Target, a DUF1127 domain-containing protein from Rhodobacterales: MATLTQTSPIAARPGRLNRITSDMRARFTRWQTYRRTFNELQALSGRELNDLGLSRSAIRSVALDAAYGHRD

Starting antibody Fv: VH: QVQLQESGPGLVKPSETLSLTCTVSGGSISSDVWSWIRQPPGKGLEWIGYIYGSDDTEYNPSLRSRVTISVDTSKNQFSLKLSSVTAADTAVYYCARLWFGEESPPPGFDIWGQGTMVTVSS VL: DIQMTQSPSSLSASVGDRVTITCQASQDVATFLNWYQQKPGKAPKLLIYDADNLQTGVPSRFSGSGSGTDFTFTISSLQPEDIATYYCQQAMDLPLTFGLGTKVDIK

A model of the two together, with the target as the first chain:
Amino acid sequence: MATLTQTSPIAARPGRLNRITSDMRARFTRWQTYRRTFNELQALSGRELNDLGLSRSAIRSVALDAAYGHRD
Amino acid sequence: QVQLQESGPGLVKPSETLSLTCTVSGGSISSDVWSWIRQPPGKGLEWIGYIYGSDDTEYNPSLRSRVTISVDTSKNQFSLKLSSVTAADTAVYYCARLWFGEESPPPGFDIWGQGTMVTVSS
Amino acid sequence: DIQMTQSPSSLSASVGDRVTITCQASQDVATFLNWYQQKPGKAPKLLIYDADNLQTGVPSRFSGSGSGTDFTFTISSLQPEDIATYYCQQAMDLPLTFGLGTKVDIK
Repeated sequence: MATLTQTSPIAARPGRLNRITSDMRARFTRWQTYRRTFNELQALSGRELNDLGLSRSAIRSVALDAAYGHRD
Repeated sequence: QVQLQESGPGLVKPSETLSLTCTVSGGSISSDVWSWIRQPPGKGLEWIGYIYGSDDTEYNPSLRSRVTISVDTSKNQFSLKLSSVTAADTAVYYCARLWFGEESPPPGFDIWGQGTMVTVSS
Repeated sequence: DIQMTQSPSSLSASVGDRVTITCQASQDVATFLNWYQQKPGKAPKLLIYDADNLQTGVPSRFSGSGSGTDFTFTISSLQPEDIATYYCQQAMDLPLTFGLGTKVDIK
């Protein structure tokens, strides 16, 4: 696999960028970003979540958006 | 194109280490995410863990203290070691590829070996 | 761990019947749900990924639907070669977990 530095979709909105052909490394990394973000937010206290303006019930949705994004 | 084949002993004594190898043909071991999954007789499927590259691993917490998954790139193989086995570890063991479809965020197991039965018995 | 509950555990149907299997996740898994077919003595085969996408080479009589916690797998017209056990599997969290299976037979 030689597409080393091409396009990590982590920072981009999901729409058309998610439909660009990406290698398995990029797809795996995006899924890992979701899991890492979820675990980091889940480890926060209720107070820390409130300071970020988040409820615990929103953690999964926020983690999905961070990794995969959504259409504007 | 990619094919997987499990190999290893079919009988392991209690307290010993279960050791299996999966040979990958038709593709490079370093290109994909590889997993072990087991199925006790007449029961469902249990994910054991995966490896990507040489050391990017995740294990089922239920087995984490006893399991190691590793890669041998020179042989295009990945392996499973499960220590301190008991009768509860008797199962068919599968190796499988964890596949990430285009435009689909979640992975699935799209290629499996045929499975190998491992019995833990005195 | 996210538990996956399949229903029914087994069923028998006639050739040509519509077969429906359900899968319920203990937590919201969005669309991160796959379906597998396992014939006796064989490895599982991926049929449907991401809730409703048909894997390449899988007949169009197989379909999936649902999101969140409730998912449905359908065989529109049961064929003799569809005798198997069917499993759902979530890909939202580790550990990856499977349902206990639904055994489908021809009566």

The site is helical. At the start, VH gathers around the target's Phe28 and Trp31, while VL reaches Trp31, Tyr34, Arg35, Arg60, Leu64 and Tyr68. Antibody residues are marked VH or VL and numbered sequentially along each chain; unmarked residues are the target's. Every structure and outcome here is computed, not measured. Each step is compared with the working design, the best so far.

Q: VH Pro107 rests on Trp31, and VL Phe32 on Leu64 and Tyr68. What happens with VH Pro107 to Trp and VL Phe32 to Trp?

A: The modelled interaction is about the same, so the starting design stays. The pose shifts: VH Trp107 finds no steady contact, VL Trp32 keeps only Leu64, and VL Ala91 loses its backbone hydrogen bond to Trp31. The larger rings seem to add no useful packing.

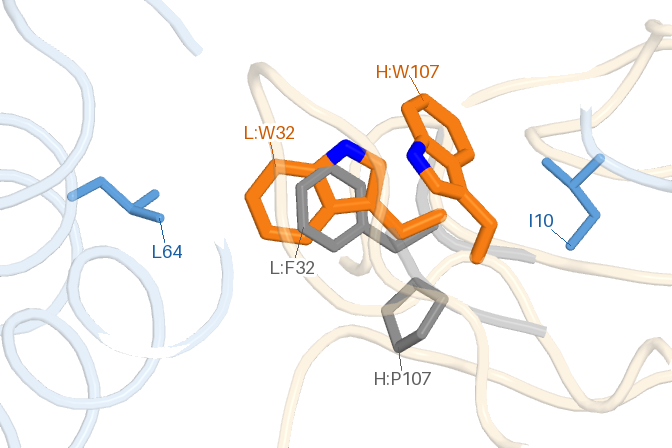
VH Pro107 to Trp and VL Phe32 to Trp with Ile10 and Leu64, showing old side chains in gray, new ones in orange and target residues in blue. In every panel, a dashed line is a polar contact in that particular model; the text follows the consensus of the predictions, so the two can differ.

Q: VH Glu58 forms a salt bridge with Arg35, and VL Leu94 lies against Trp31 and Arg35. What about VH Glu58 to Asp with VL Leu94 to Arg?

A: Predicted binding hardly changes, and neither is kept. The shorter acid loses the bridge, and VL Arg94 only grazes Arg35. In the shifted pose, new hydrogen bonds from VH Tyr52 to the Arg25 backbone and from the VL Met92 backbone to Arg35 may compensate.

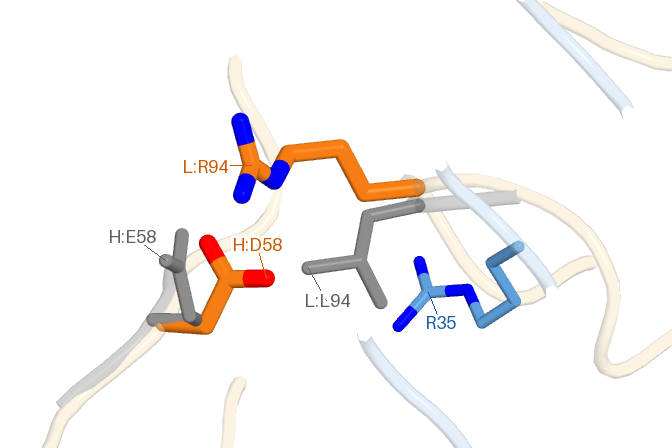
VH Glu58 to Asp and VL Leu94 to Arg, with Arg35.

Q: VH Leu98 brushes Trp31, and VH Pro105 sits on Tyr68. How do VH Leu98 to Arg and VH Pro105 to Ala fare?

A: The modelled interaction gets weaker, and the pair is dropped. No reliable pose emerges, so contacts cannot explain why. Adding positive charge near an arginine-rich helix could cost something, as could trimming the proline.

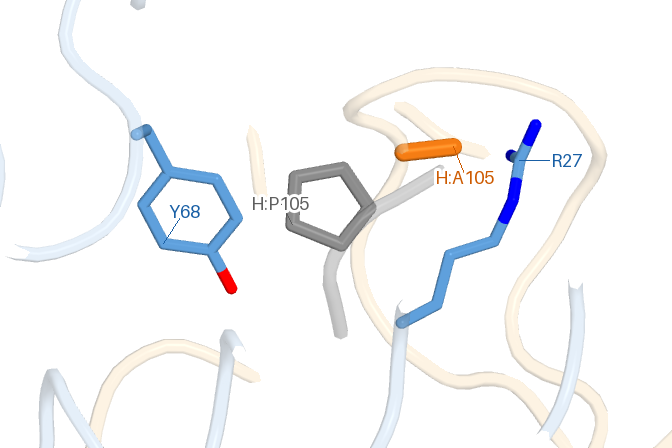
VH Pro105 to Ala, with Arg27 and Tyr68.

Q: VH Glu103 lies against Arg19, while VH Ser104 has no steady partner. What follows from VH Glu103 to Tyr and VH Ser104 to Thr?

A: This variant is more likely to bind, by the model, and becomes the working design. Neither new residue holds the target steadily. Elsewhere, VH Asp56 gains a salt bridge with Arg25, VH Tyr52 a hydrogen bond to that residue's backbone, and VL Asp93 one to Asn39. The benefit may be indirect, through the shape of CDR-H3.

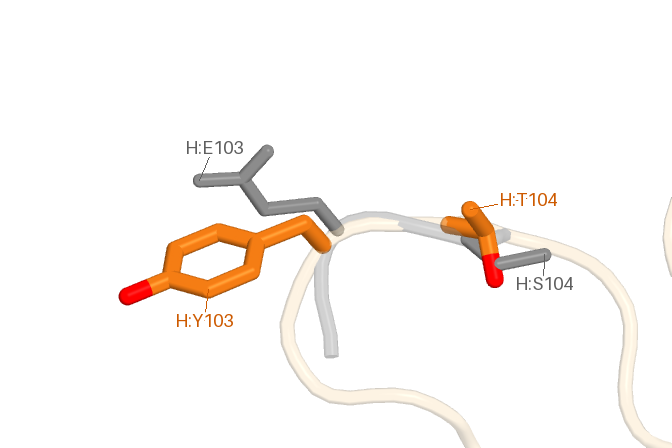
VH Glu103 to Tyr and VH Ser104 to Thr, with no target residue near enough to draw.

Q: VH Ser31 just reaches Met24, and VL Leu96 just reaches Trp31. What do VH Ser31 to Arg and VL Leu96 to Ile do?

A: They weaken the modelled interaction and are discarded. VH Arg31 still only skims Met24, and VL Ile96 loses touch with the target. Such small contact changes leave the cause unclear.

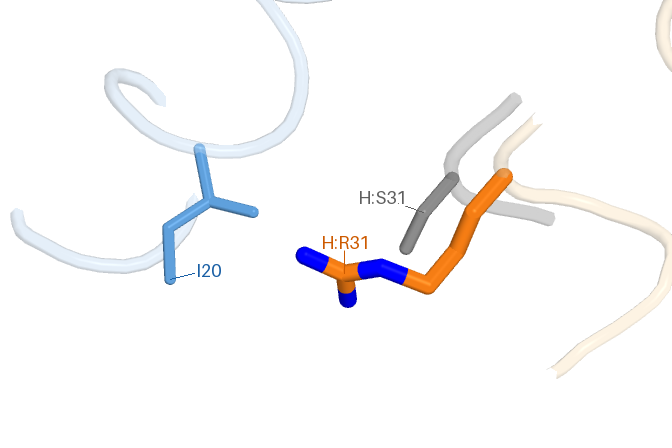
VH Ser31 to Arg, with Ile20.

Q: VH Val33 packs against Phe28, and VL Asp28 touches Phe38 and forms a salt bridge with Arg60. What comes of VH Val33 to Glu with VL Asp28 to Asn?

A: By the model, binding is far less likely, so both are rejected. There is no dependable pose to inspect. Plausibly, the pair puts a charge against a nonpolar ring while removing one that suited Arg60.

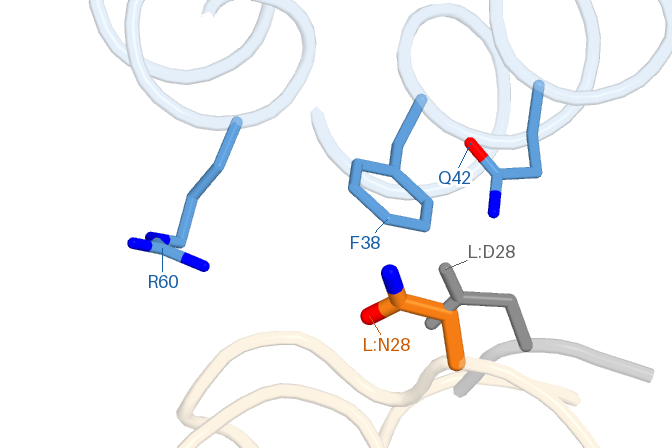
VL Asp28 to Asn, with Phe38, Gln42 and Arg60.

Q: VH Tyr52 lies on Arg25 and Phe28 and hydrogen-bonds to the Arg25 backbone. What does VH Tyr52 to Phe change?

A: The modelled interaction gets stronger, and Phe joins the working design. The hydrogen bond goes with the hydroxyl, but the ring now covers Met24 too. VL Ala30 gains Phe38, VL Met92 gains Arg35, and VL Ser67 hydrogen-bonds to Arg60. A plain ring probably settles better on this largely nonpolar patch.

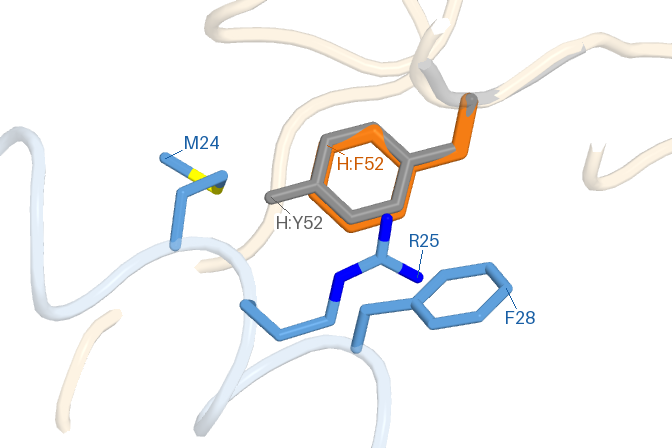
VH Tyr52 to Phe, with Met24, Arg25 and Phe28.

Q: VH Glu102 lightly touches Arg27, Arg30 and Tyr68, and VL Ala30 nestles against Phe38 and Arg60. What about VH Glu102 to Ser with VL Ala30 to Trp?

A: A much weaker modelled interaction rules them out. The pose moves, VH Ser102 grazes only Arg27, and VL Trp30 lands on Leu64. VL Asp28 loses Phe38, VL Phe32 loses Trp31, and the VL Ser67 bond disappears. The bulky indole may push CDR-L1 out of place, though the serine could also contribute.

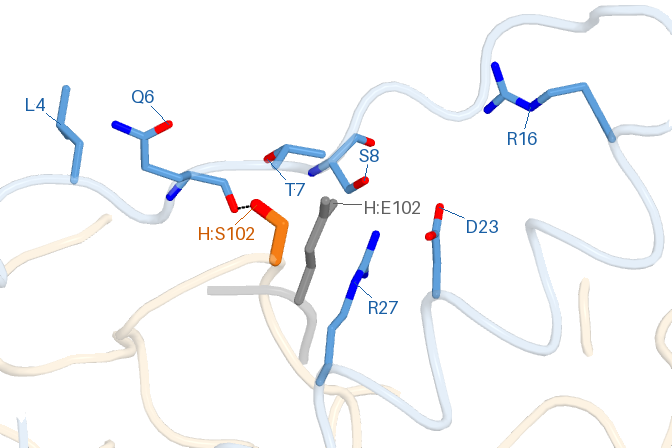
VH Glu102 to Ser, with nearby target residues including Arg16, Asp23 and Arg27.

Q: With the same light contacts to Arg27, Arg30 and Tyr68 at stake, what does VH Glu102 to Gly do alone?

A: The design is less likely to bind, by the model, and Glu stays. Glycine only brushes Arg27. VH Tyr103 gains Arg30 and VH Leu98 gains Trp31, but VH Pro105 leaves Tyr68 and VL Ser67 lets go of Arg60. Glycine may make the loop too flexible.

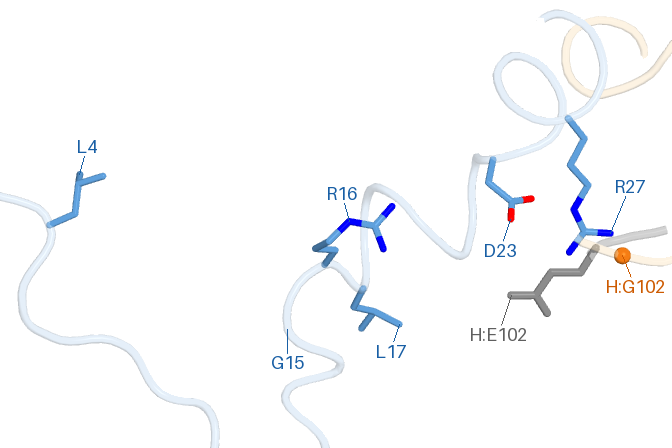
VH Glu102 to Gly, with nearby target residues including Arg16, Asp23 and Arg27.

Q: VH Tyr50 packs against Phe28 and Trp31 and hydrogen-bonds to Gln32; VL Leu96 also meets Trp31. How do VH Tyr50 to Ser and VL Leu96 to Met fare?

A: The modelled interaction weakens sharply, and neither is kept. VL Met96 still meets Trp31, but VH Ser50 holds nothing steadily. VL Met92 loses Asn39, and VL Asp93 its salt bridge with Arg35. Removing a ring from the aromatic center is the likelier cause.

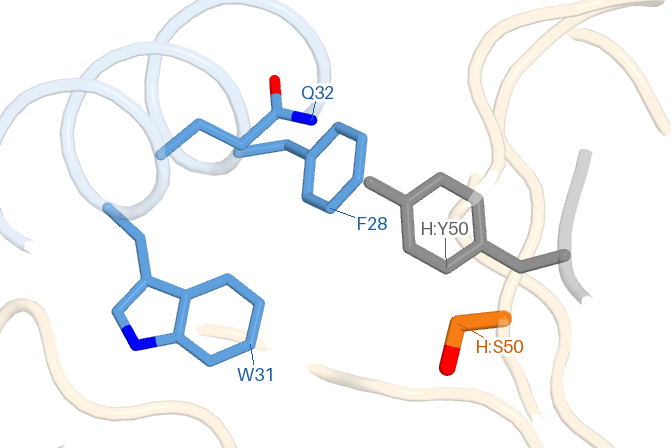
VH Tyr50 to Ser, with Phe28, Trp31 and Gln32.

Q: VH Ser31 skims Met24, and VL Ala30 touches Phe38 and Arg60. What results from VH Ser31 to Ile and VL Ala30 to Thr?

A: Binding becomes much less likely, by the model, and the working design stands. VH Ile31 picks up Ile20 and Thr21, while VL Thr30 keeps only Arg60. VH Phe100 loses Met24, VL Met92 loses Arg35, and VL Ser67 loses Arg60. Either branched side chain might nudge the antibody off its seat.

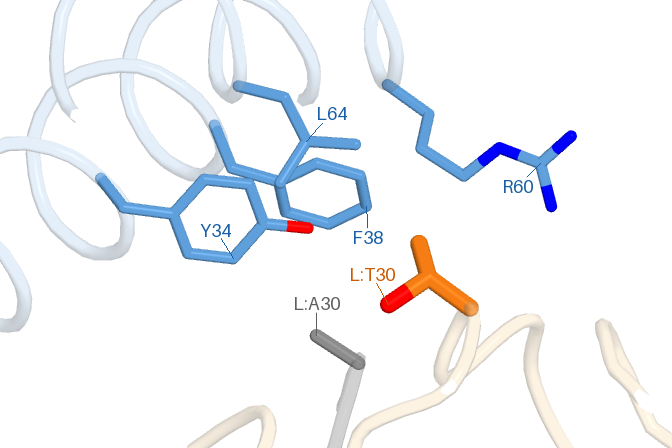
VL Ala30 to Thr, with Tyr34, Phe38, Arg60 and Leu64.

Q: VH Pro105 rests on Tyr68, and the backbone of VL Ala91 hydrogen-bonds to Trp31. What happens with VH Pro105 to Val and VL Ala91 to Leu?

A: The modelled interaction strengthens, and both enter the working design. VH Val105 contacts Arg30, Trp31, Tyr34 and Tyr68, while VL Leu91 keeps the backbone bond. The backbones of VH Gly101 and VH Glu102 now bond to Arg30, and VH Leu98 meets Trp31, although VH Phe100 leaves Met24. Valine appears to fill an aromatic-lined hollow, but the leucine may share the credit.

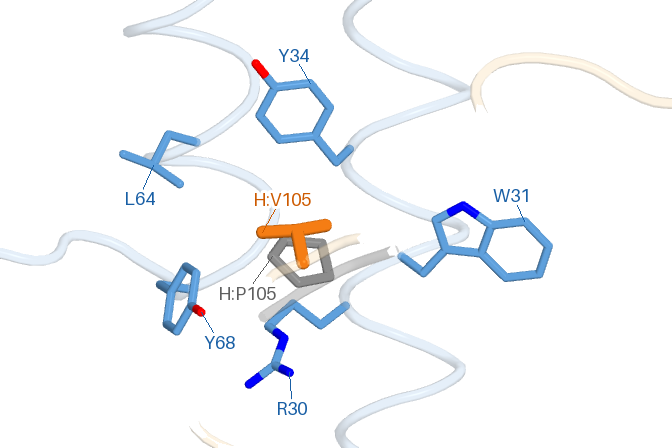
VH Pro105 to Val, with Arg30, Trp31, Tyr34, Leu64 and Tyr68.

Q: VH Phe100 lies across Arg27, Phe28 and Trp31, its backbone bonded to Arg27, and VH Pro107 touches Trp31. What about VH Phe100 to Pro with VH Pro107 to Ala?

A: Predicted binding is far weaker, so the pair is dropped. VH Pro100 touches Met24, Arg27 and Phe28 but loses Trp31 and the hydrogen bond, and VH Ala107 scarcely reaches Trp31. The loop's backbone bonds to Arg30 vanish too. Lost packing and a reshaped CDR-H3 probably both matter.

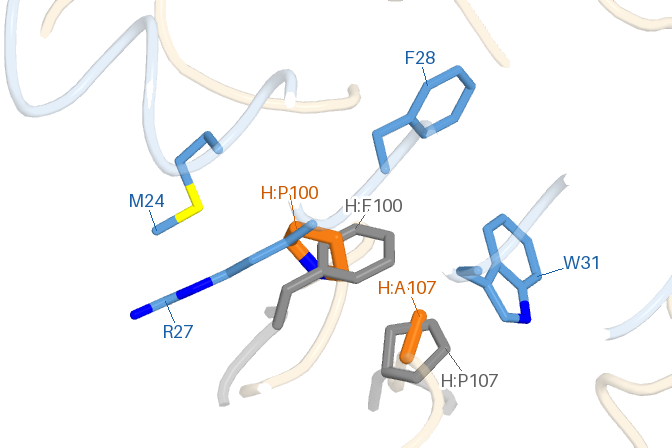
VH Phe100 to Pro and VH Pro107 to Ala, with Met24, Arg27, Phe28 and Trp31.

Q: VH Glu102 now leans on Arg27, with its backbone bonded to Arg30. What does VH Glu102 to Pro do?

A: The modelled interaction stays roughly level, and Glu remains. Proline only grazes Arg27, and the bonds to Arg30 from VH positions 101, 102 and 104 go. The acid thus seems dispensable in this design; proline's stiffness, which glycine lacked, may offset the losses.

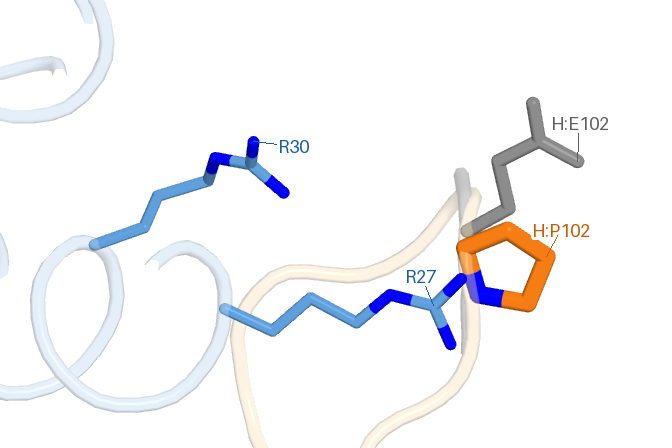
VH Glu102 to Pro, with Arg27 and Arg30.

Q: VH Asp56 forms a salt bridge with Arg25, and the VH Thr104 backbone bonds to Arg30. What follows from VH Asp56 to Tyr and VH Thr104 to Ser?

A: The design is about as likely to bind, by the model, and neither is adopted. VH Tyr56 trades the bridge for packing on Phe28 and a hydrogen bond to Gln32, apparently an even exchange. VH Ser104 keeps the backbone bond.

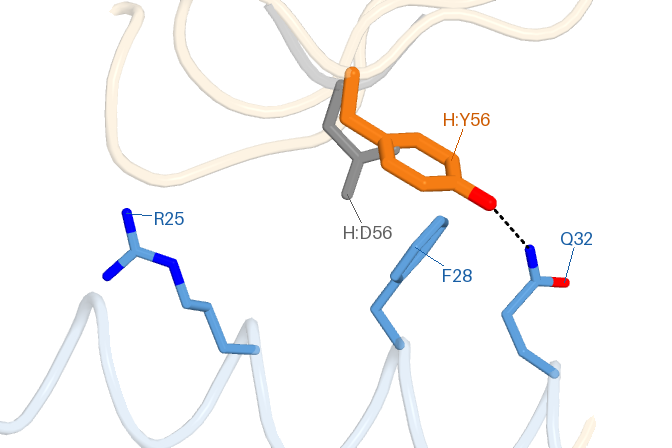
VH Asp56 to Tyr, with Arg25, Phe28 and Gln32.

Q: VH Ser31 grazes Ile20, Thr21 and Met24. VL Met92 lies among Tyr34, Arg35, Phe38 and Asn39, its backbone bonded to Asn39. How do VH Ser31 to Leu and VL Met92 to Tyr fare?

A: The modelled interaction gets much weaker, and both are discarded. In a shifted pose, VH Leu31 meets Thr21 and VL Tyr92 retains only Tyr34 and Phe38. Despite gains elsewhere, VH Tyr50 loses its bond to Gln32, and VH Gly101 and VH Glu102 theirs to Arg30. A rigid ring may fit worse than flexible methionine, though every variant enlarging VH Ser31 has also lost ground.

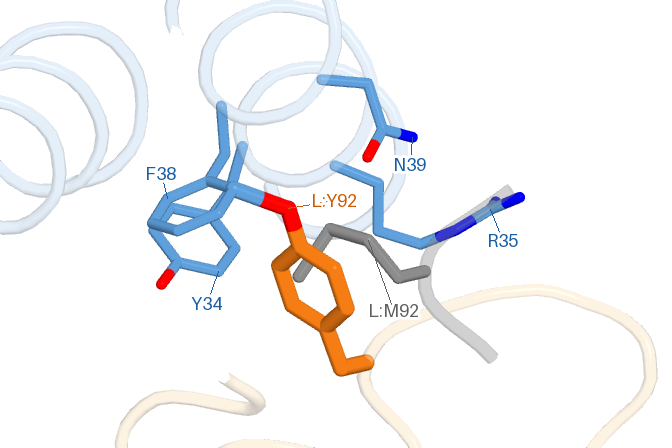
VL Met92 to Tyr, with Tyr34, Arg35, Phe38 and Asn39.

Q: VH Phe52 covers Met24, Arg25 and Phe28, and VL Ala30 sits against Phe38 and Arg60. What comes of VH Phe52 to Trp with VL Ala30 to Tyr?

A: The model makes binding far less likely, and the working design holds. VH Trp52 keeps the same partners, while VL Tyr30 swaps Phe38 for Tyr34. VH Tyr50 again loses its bond to Gln32, as do VH Gly101 and VH Glu102 to Arg30. Crowding at VL position 30 would fit the Trp and Thr results, but none of these replacements is tested alone.

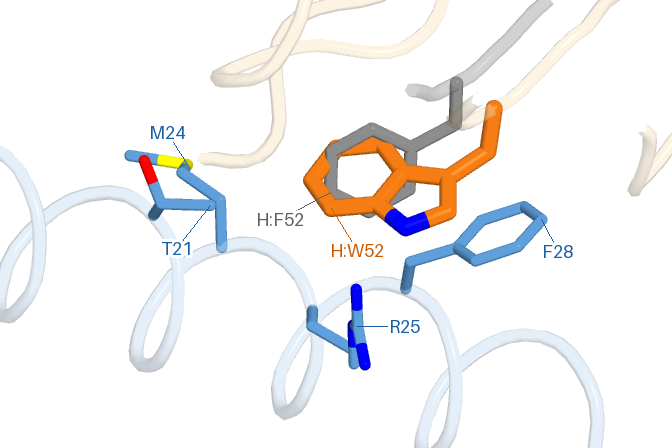
VH Phe52 to Trp, with Thr21, Met24, Arg25 and Phe28.

Q: VH Ser30 makes only glancing contact with Thr21. What does VH Ser30 to Gly change?

A: Predicted binding is essentially unchanged, and Ser stays. Glycine brushes Thr21 just as lightly, suggesting that this side chain contributes little.

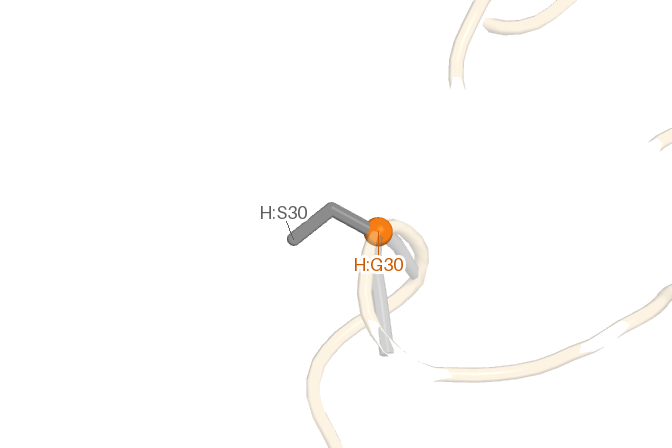
VH Ser30 to Gly, with no target residue near enough to draw.

The best design overall carries VH Tyr52 to Phe, VH Glu103 to Tyr, VH Ser104 to Thr, VH Pro105 to Val and VL Ala91 to Leu. Its modelled interaction is far stronger than the starting one, and its interface is confidently predicted.

Final antibody Fv: VH: QVQLQESGPGLVKPSETLSLTCTVSGGSISSDVWSWIRQPPGKGLEWIGYIFGSDDTEYNPSLRSRVTISVDTSKNQFSLKLSSVTAADTAVYYCARLWFGEYTVPPGFDIWGQGTMVTVSS VL: DIQMTQSPSSLSASVGDRVTITCQASQDVATFLNWYQQKPGKAPKLLIYDADNLQTGVPSRFSGSGSGTDFTFTISSLQPEDIATYYCQQLMDLPLTFGLGTKVDIK

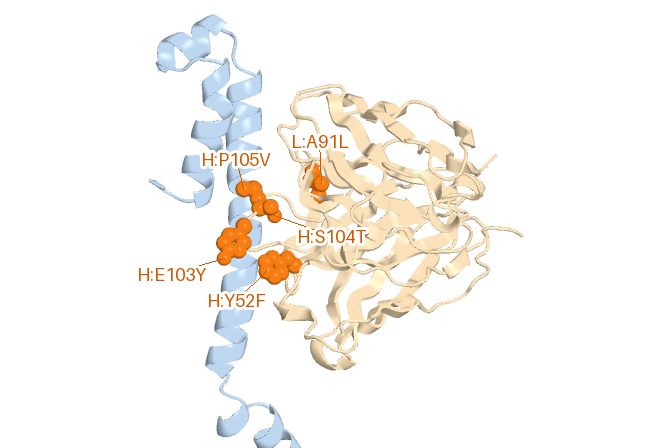
The final complex, with the target pale blue, the binder pale orange and the changed side chains as orange spheres.

The predictions favor a binder that wraps the target's Phe28 and Trp31 in aromatic and nonpolar side chains: VH Val33, Tyr50, Leu98 and Phe100, with VL Leu96. They prefer Phe to Tyr at VH position 52, the only improvement isolated by a single replacement. They also favor VH Val105, reaching toward Tyr34 and Tyr68, together with VL Leu91.

Around this core, the favored design offers the CDR-H3 backbone to Arg30, flexible VL Met92 to the stretch from Tyr34 to Asn39, and acids to the arginines: VL Asp28 for Arg60, VL Asp93 for Arg35 and VH Asp56 for Arg25, though that last bridge appears exchangeable.

The predictions argue against glycine at VH position 102. On the less certain evidence of paired replacements, they also discourage enlarging VL Ala30 or VH Ser31, putting a ring at VL position 92, removing the rings of VH Tyr50 or VH Phe100, and placing charges at VH positions 33 or 98, beside the aromatic core.